Nanobody mutations against a nucleotidyltransferase domain protein

The target is a polymerase beta nucleotidyltransferase domain-containing protein from Gammaproteobacteria.

Target sequence: MTIEQSQHLHQLKALAASHPEVAVLWLYGSQAKGNASEHSDWDLAVAFDPVKAESVLDTRIRAELLAMDWQRALGLPEGKLSVVDINLAPIPLAFGIINANKLIFSRDEGRRMQEESRIMSQMELDYFAQSL

Starting nanobody: EVQLVESGGGLVQPGRSLTLSCAASGSSISTAFMGWYRQAPGKQRELVAAILDGETYYADSVKGRFTISRDNAKNSIYLQMNSLRPEDTALYYCARKRNAFTTKYYWGQGTQVTVSS

The predicted pose of the binder on its target:
């Protein structure tokens, strides 16, 4: 991990800790696998607080807005940081994210455990149901 | 290849209206996240309005003044901009999310809107 990559990781932890709606933050992709270059994308997954009086699109757009804000805060070019909402990710992707096991922030360990359990259970039902 | 082409920009006086159009080709937009973004000189690109599955989103700075719409038959989205202000001056981009799982986009080349007395 380069000095720049370590600084970005520290910034992401601080940004998540200060954000009122981010409960859990996972890292995935090349940065999580340890084969990232200094120009590699930052691929992040977030569990947002579930309790908001928002429209359906407001829920879906939170990851987009977060990615724009954090990209700006880190001084990264467009396309170098992405955020997926863990509740909106397809189960195979979400399963890969939790199996990478690179939790970089959690304000709510109960929520993290609930999401990981949900993803494991849904992967088993969807995968094994097709196998039956 | 997905392509997005914006049109309808121009020079207008404050308080006037403009309609921007974005014609998409290479893929249907009927179920896609589509948005209008803008970038003023020296500022970062910001989301102005978005549409997905009939639901809409507006930035606070444009609520009540701007309206996004979609015409699936023309594979196009529109931005109706009313009560324009000098601070709405920017290069306006049409954007399409590449898929539901990422914040990467296809971008148009942009259309300039200038609001000046």
């Amino acid at each position: 991990m380069t000095i720049e990559q370590s600084q970005h990781l520290h910034q992401l932890k601080a940004l998540a800790a200060s954000h009122p709606e981010v409960a859990v933050l996972w890292l995935y992709g090349s940065q999580a696998k340890g084969n990232a270059s200094e120009h590699s994308d930052w691929d992040l997954a977030v569990a947002f607080d579930p309790v908001k009086a928002e429209s359906v699109l407001d829920t879906r757009i939170r990851a987009e807005l977060l990615a724009m804000d954090w990209q700006r805060a880190l001084g990264l070019p467009e396309g170098k940081l992405s955020v997926v909402d863990i509740n909106l990710a397809p189960i195979p992707l979400a399963f890969g994210i939790i199996n990478a096991n690179k939790l970089i922030f959690s304000r709510d360990e109960g929520r993290r455990m609930q999401e990981e359990s949900r993803i494991m259970s849904q992967m088993e039902l969807d995968y094994f149901a097709q196998s039956l | 290849e997905v392509q997005l082409v914006e049109s309808g920009g121009g020079l207008v006086q404050p308080g006037r209206s403009l309609t921007l159009s974005c014609a998409a080709s290479g893929s249907s937009i009927s179920t896609a996240f589509m948005g209008w973004y803008r970038q003023a000189p020296g500022k970062q690109r910001e989301l102005v309005a978005a549409i997905l599955d009939g639901e809409t989103y507006y930035a606070d700075s444009v609520k009540g003044r701007f309206t996004i719409s979609r015409d699936n038959a023309k594979n196009s989205i529109y931005l109706q901009m009313n009560s324009l202000r000098p601070e709405d001056t920017a290069l306006y981009y049409c954007a399409r999310k590449r898929n539901a799982f990422t914040t990467k986009y296809y971008w148009g080349q942009g259309t300039q809107v200038t609001v000046s007395s």

All structures and effects on binding are computed rather than measured, and reflect how a structure prediction model judges each interface.

1. The first mutant changes nanobody Tyr57 to Phe in CDR2 and Thr103 to Ser in CDR3. The tyrosine rests on target Leu57 and Ile61, the threonine on target Glu64 and Ala67. Predicted binding is essentially unchanged, so the starting nanobody remains the current lead. Phe57 keeps the same partners, suggesting that the ring matters more than its hydroxyl. Ser103 lies against target Ser82 and hydrogen-bonds to the target backbone at Leu81.

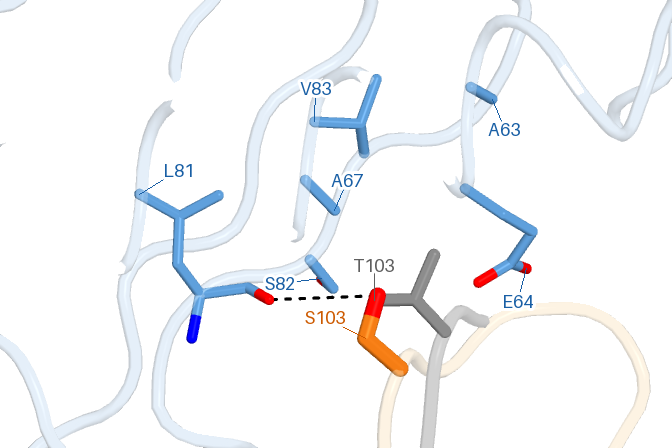
Thr103 to Ser near target Glu64, Ala67, Leu81 and Ser82, with the old side chain gray, the new one orange and target residues blue. Each close-up shows one of several predicted models, with close polar atoms joined by dashes; the text counts only contacts that most of the models share.

2. Thr102 to Ile alters a CDR3 residue that only grazes target Glu64. The mutant ranks better and becomes the current lead. Ile102 merely brushes target Tyr28 and Val83, but nanobody Thr103 now meets target Ala63 and hydrogen-bonds to the target backbone at Val83, while nanobody Phe33 reaches target Glu64. The benefit may come from how the loop settles.

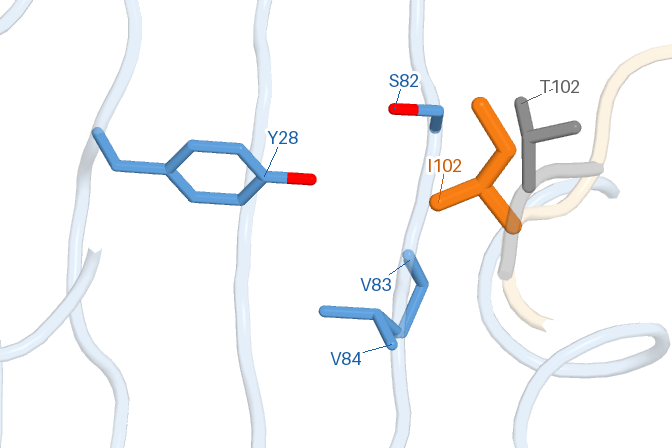
Thr102 to Ile, with target Tyr28, Ser82, Val83 and Val84.

3. Lys104 to Gly removes a CDR3 side chain that forms a salt bridge with target Asp41 and leans on target Ser82. Computed binding goes down sharply. The mutant cannot be placed reliably on the target, so in this sequence the lysine probably helps anchor the loop.

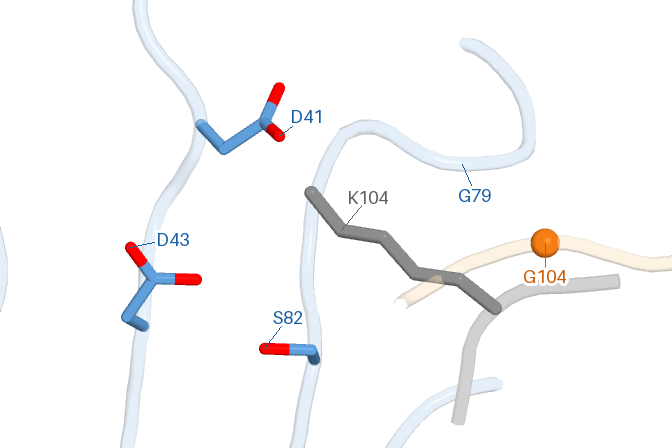
Lys104 to Gly, with target Asp41, Asp43, Gly79 and Ser82.

4. Arg98 to Glu reverses the charge of a CDR3 residue with no consistent target partner. Predicted affinity decreases, and the binding mode is uncertain. Direct contacts do not explain this, though an effect on loop shape or overall charge is possible.

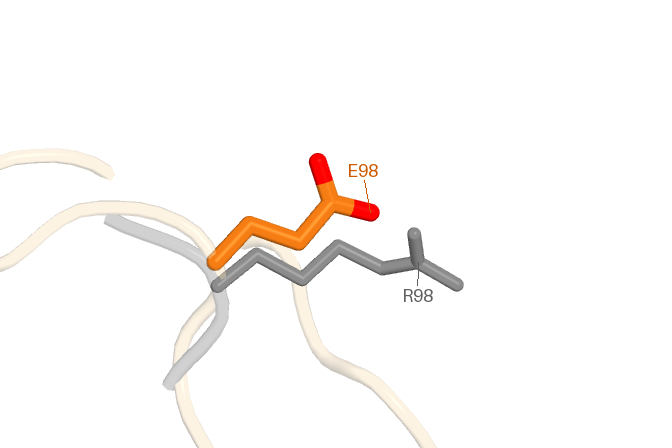
Arg98 to Glu, with no target residue near enough to draw.

5. Glu55 to Asp shortens a CDR2 side chain that hydrogen-bonds to target Ser55 and to the backbone of target Leu57, against which it also lies. The modelled interaction stays about as strong, and the current lead keeps its glutamate. Aspartate preserves the contacts with target Leu57 but gives up the serine, suggesting that this bond is dispensable.

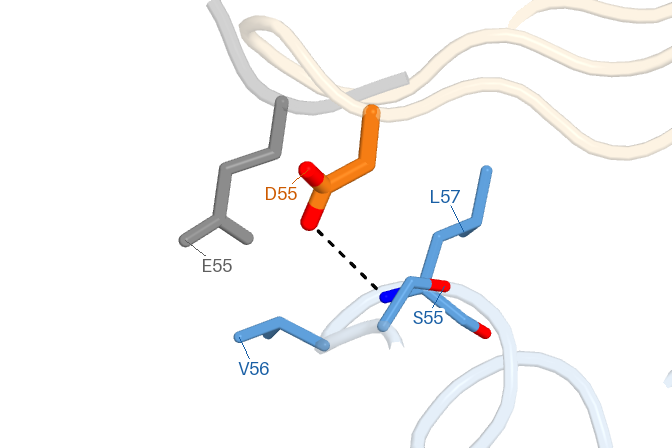
Glu55 to Asp beside target Ser55, Val56 and Leu57.

6. This mutant pairs Thr56 to Ile in CDR2 with Phe101 to Arg in CDR3. The threonine hardly reaches target Leu57, whereas the phenylalanine sits on target Leu88 and Pro90. Predicted binding is greatly reduced, and no dependable complex emerges. Putting a charge against that nonpolar loop is a plausible cause, although neither mutation is tested alone.

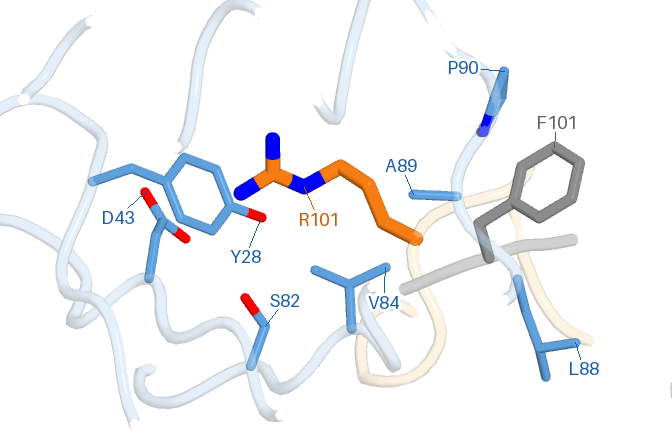
Phe101 to Arg, laid onto the current lead's pose, near target Tyr28, Val84, Leu88 and Pro90.

7. Lys104 to His replaces the CDR3 partner of target Asp41 and Ser82 with a shorter, mostly neutral side chain. It ranks far worse, with no well-defined docking. Histidine presumably cannot reproduce the salt bridge on which the current lead seems to rely.

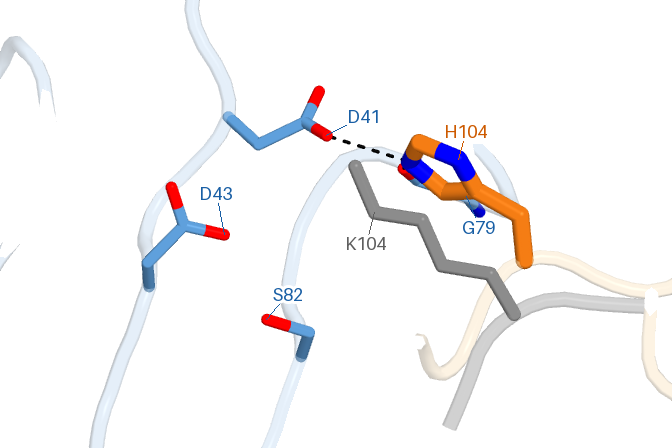
Lys104 to His, with target Asp41, Asp43, Gly79 and Ser82.

8. Phe33 to Gly deletes a CDR1 ring that lies across Leu57, Ile61 and Glu64 on a target helix. The modelled interaction gets much weaker. The nanobody's position becomes uncertain, probably because glycine leaves a hollow against the helix and loosens the CDR1 backbone.

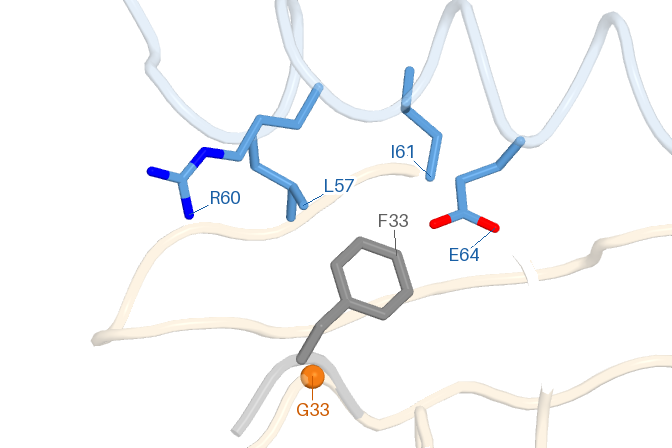
Phe33 to Gly, facing target Leu57, Arg60, Ile61 and Glu64.

9. Phe33 to Arg comes together with Ile51 to Tyr in CDR2. The phenylalanine covers target Leu57, Ile61 and Glu64, while the isoleucine only skims that leucine. Predicted affinity decreases steeply, and there is no trustworthy pose to inspect. Arginine may be repelled by nearby target Arg60, or the bulky tyrosine may disturb CDR2; the effects cannot be separated.

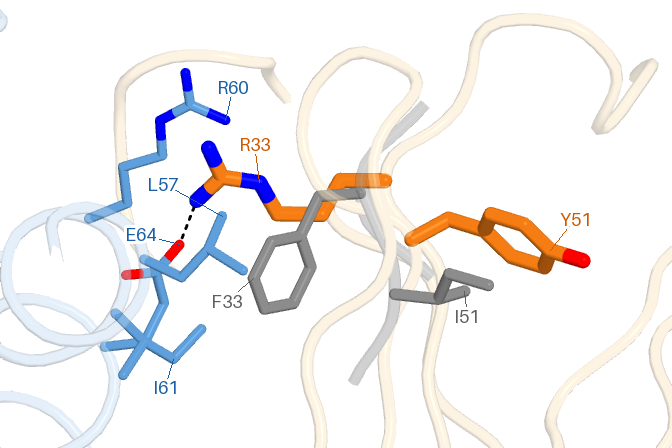
Phe33 to Arg and Ile51 to Tyr, with target Leu57, Arg60, Ile61 and Glu64.

10. Phe33 to His is combined with Ala100 to Glu in CDR3. The phenylalanine contacts target Leu57, Ile61 and Glu64, and the alanine scarcely meets target Arg60. Computed binding goes up substantially, and both mutations enter the current lead. Glu100 lies along target Arg60 and forms a salt bridge with it. His33 and framework Tyr37 of the nanobody hydrogen-bond to target Glu64, which loses its salt bridge to nanobody Lys97. Better pairing with the helix's charged residues probably explains the gain, but neither mutation can be credited alone.

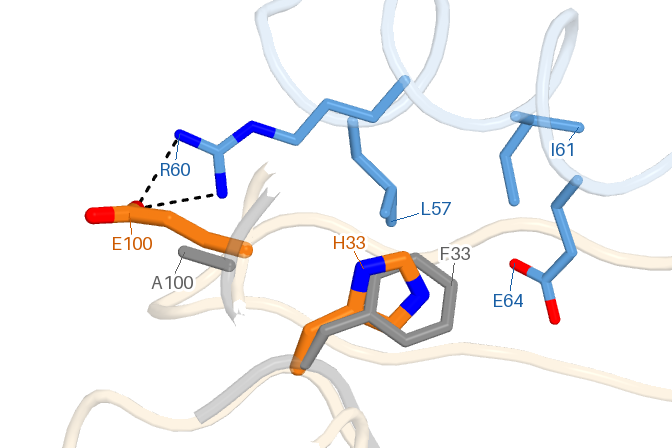
Phe33 to His and Ala100 to Glu, with target Leu57, Arg60, Ile61 and Glu64.

11. Glu55 to Ile puts a hydrocarbon where the CDR2 carboxylate hydrogen-bonds to target Ser55 and the backbone of target Leu57. This mutant ranks far worse. Isoleucine still touches the leucine, but its side chain cannot hydrogen-bond. Since aspartate is tolerated, the backbone bond looks like the important loss.

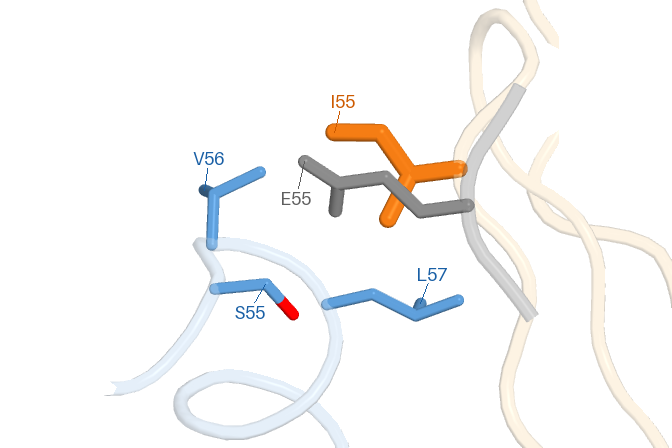
Glu55 to Ile beside target Ser55, Val56 and Leu57.

12. Leu52 to Ile moves the branch point of a CDR2 side chain nestled against target Val56, Leu57 and Arg60. Predicted binding is reduced. Ile52 retains only the arginine, and nanobody Glu55 loses its hydrogen bonds to target Ser55 and Leu57. Shape appears to count here, since a similarly hydrophobic isomer fits less well.

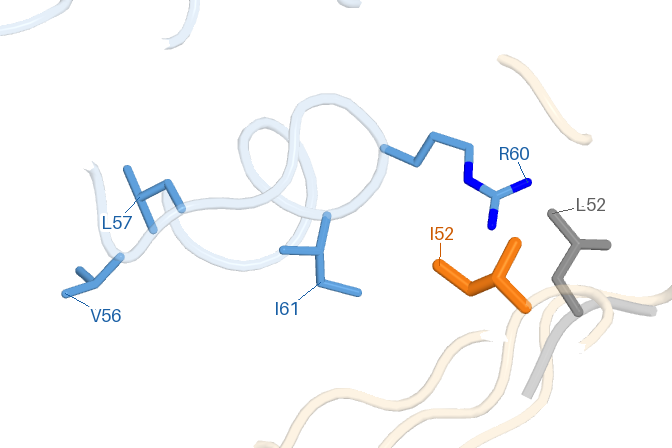
Leu52 to Ile among target Val56, Leu57, Arg60 and Ile61.

13. Ile51 to Met and Tyr57 to Pro both fall in CDR2. The isoleucine makes only glancing contact with target Leu57, while the tyrosine covers target Leu57 and Ile61. Computed binding goes down a long way, leaving no reliable arrangement of the complex. Proline removes the aromatic surface and constrains the backbone, making it the likelier cause, though methionine may contribute.

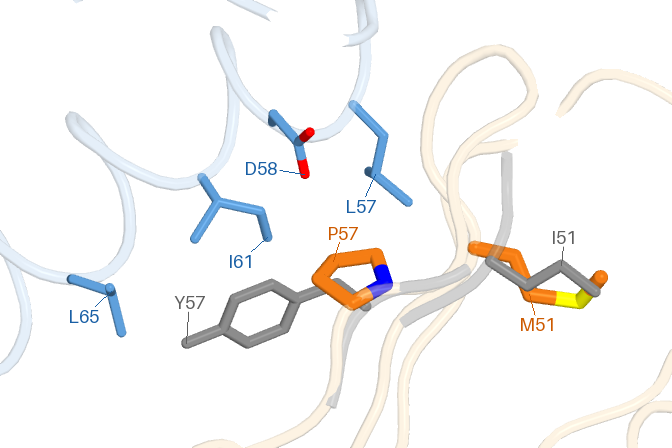
Tyr57 to Pro and Ile51 to Met, laid onto the current lead's pose, with target Leu57, Asp58, Ile61 and Leu65.

14. Lys104 to Gly is tried again, now alongside nanobody His33 and Glu100. The lysine still pairs with target Asp41 and touches target Ser82. Predicted affinity increases greatly, making this the current lead. The Gly104 backbone hydrogen-bonds to target Glu64, which regains nanobody Lys97 and releases nanobody His33 and Tyr37. Nanobody Gln44 also bonds to target Arg72, and nanobody Ala50 meets target Leu57. The contrast with mutant 3 shows how much context matters: perhaps, with Glu100 anchoring CDR3, the loop can spare the lysine and use glycine's flexibility to approach the helix.

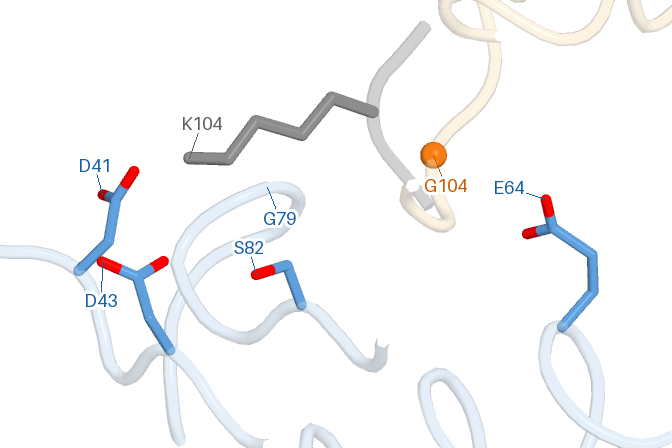
Lys104 to Gly, with target Asp41, Glu64, Gly79 and Ser82.

15. Lys97 to Trp exchanges the CDR3 salt-bridge partner of target Glu64 for a large aromatic residue. The modelled interaction gets far weaker. Trp97 finds target Ile61, but nanobody Glu100 loses its salt bridge to target Arg60, and nanobody Ala50 and Ile102 part from target Leu57 and Val84, respectively. Both the missing charge and the added bulk probably hurt.

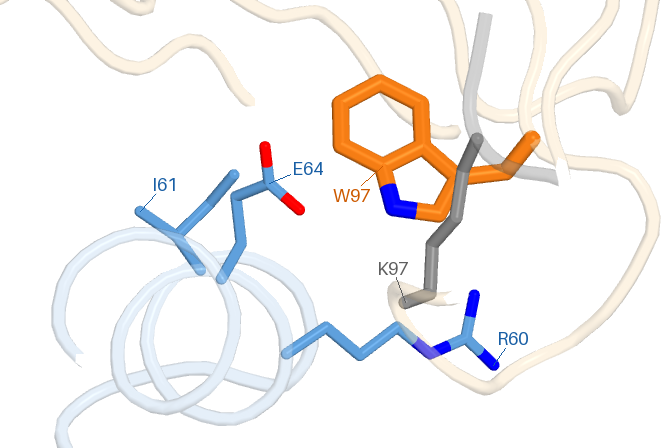
Lys97 to Trp, facing target Arg60, Ile61 and Glu64.

16. Glu55 to Gln is paired with the reversion Gly104 to Lys. The glutamate touches target Leu57 and bonds to its backbone, while the glycine's backbone bonds to target Glu64. Predicted binding is sharply reduced. Gln55 hydrogen-bonds to target Ser55 and the target backbone at Val56 and Leu57, and Lys104 recovers target Asp41. However, nanobody Lys97 loses its salt bridge to target Glu64, and nanobody Thr103 loses its backbone pairing with target Val83. Undoing mutant 14 could account for the drop, so glutamine's own effect is unresolved.

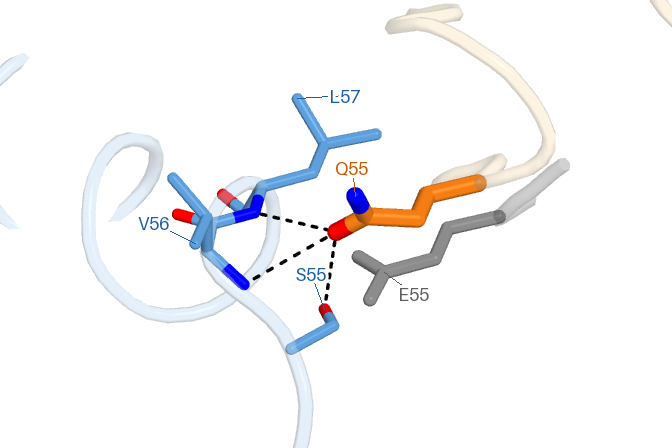
Glu55 to Gln beside target Ser55, Val56 and Leu57.

17. Ile102 to Trp enlarges a CDR3 residue that now sits against target Val84 and Leu93. The mutant ranks far worse. Trp102 spreads over target Val84, Leu88, Ala89 and Pro90 and bonds to the Leu88 backbone, but the nanobody shifts, separating its framework Gln44 and Arg45 from target Arg72 and Met68, respectively. The local gain seems to come at the expense of the overall fit.

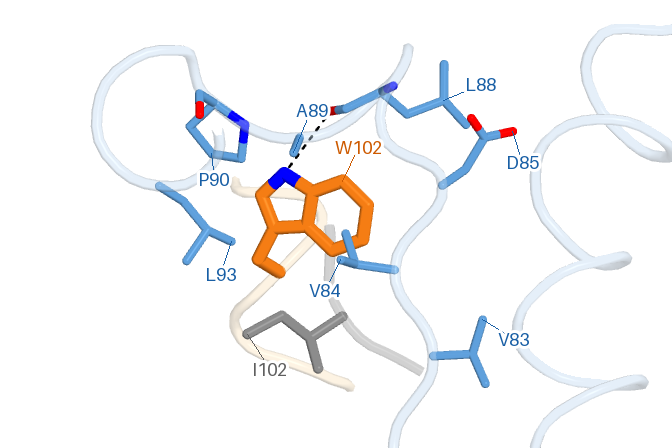
Ile102 to Trp, with target Val84, Leu88, Ala89, Pro90 and Leu93.

The best design is mutant 14, which carries Phe33 to His, Ala100 to Glu, Thr102 to Ile and Lys104 to Gly. It ranks far better than the starting nanobody, and its interface is predicted with confidence.

Final nanobody: EVQLVESGGGLVQPGRSLTLSCAASGSSISTAHMGWYRQAPGKQRELVAAILDGETYYADSVKGRFTISRDNAKNSIYLQMNSLRPEDTALYYCARKRNEFITGYYWGQGTQVTVSS

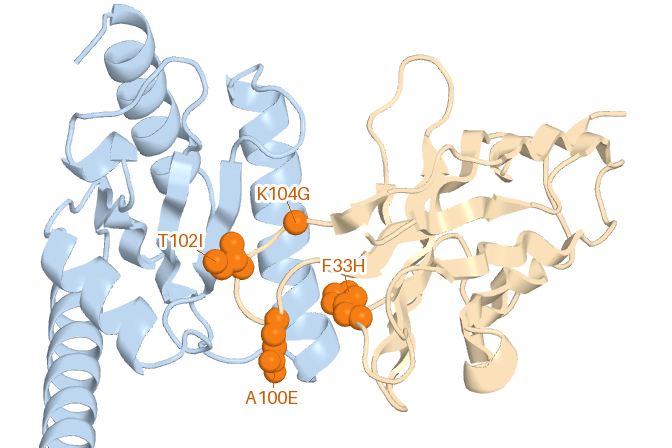
The final complex, with the target pale blue, the nanobody pale orange and side chains that differ from the start as orange spheres.

Against this target, the predictions favor covering the helix's nonpolar face while pairing its charges. Nanobody Leu47, Leu52 and an aromatic residue at position 57 cover target Leu57 and Ile61. An acid at nanobody position 100 meets target Arg60, and nanobody Lys97 meets target Glu64. Nanobody position 55 suits Glu or Asp, which can bond to the target backbone, and position 33 suits a ring, with histidine favored in combination with Glu100.

In CDR3, the favored residues are Phe101 against target Pro90, Ile102 against target Val84 and Leu93, and Thr103 paired with the backbone of target Val83. Glycine at nanobody position 104 is favored only with His33 and Glu100 in place; before that, lysine ranks higher. The framework completes the interface at target Met68, Arg72 and Glu78.

The predictions argue against tryptophan at nanobody positions 97 and 102, isoleucine at 52 and 55, glycine at 33 and glutamate at 98. Arginine at 33 or 101 and proline at 57 are also suspect, though each appears only in a double mutant.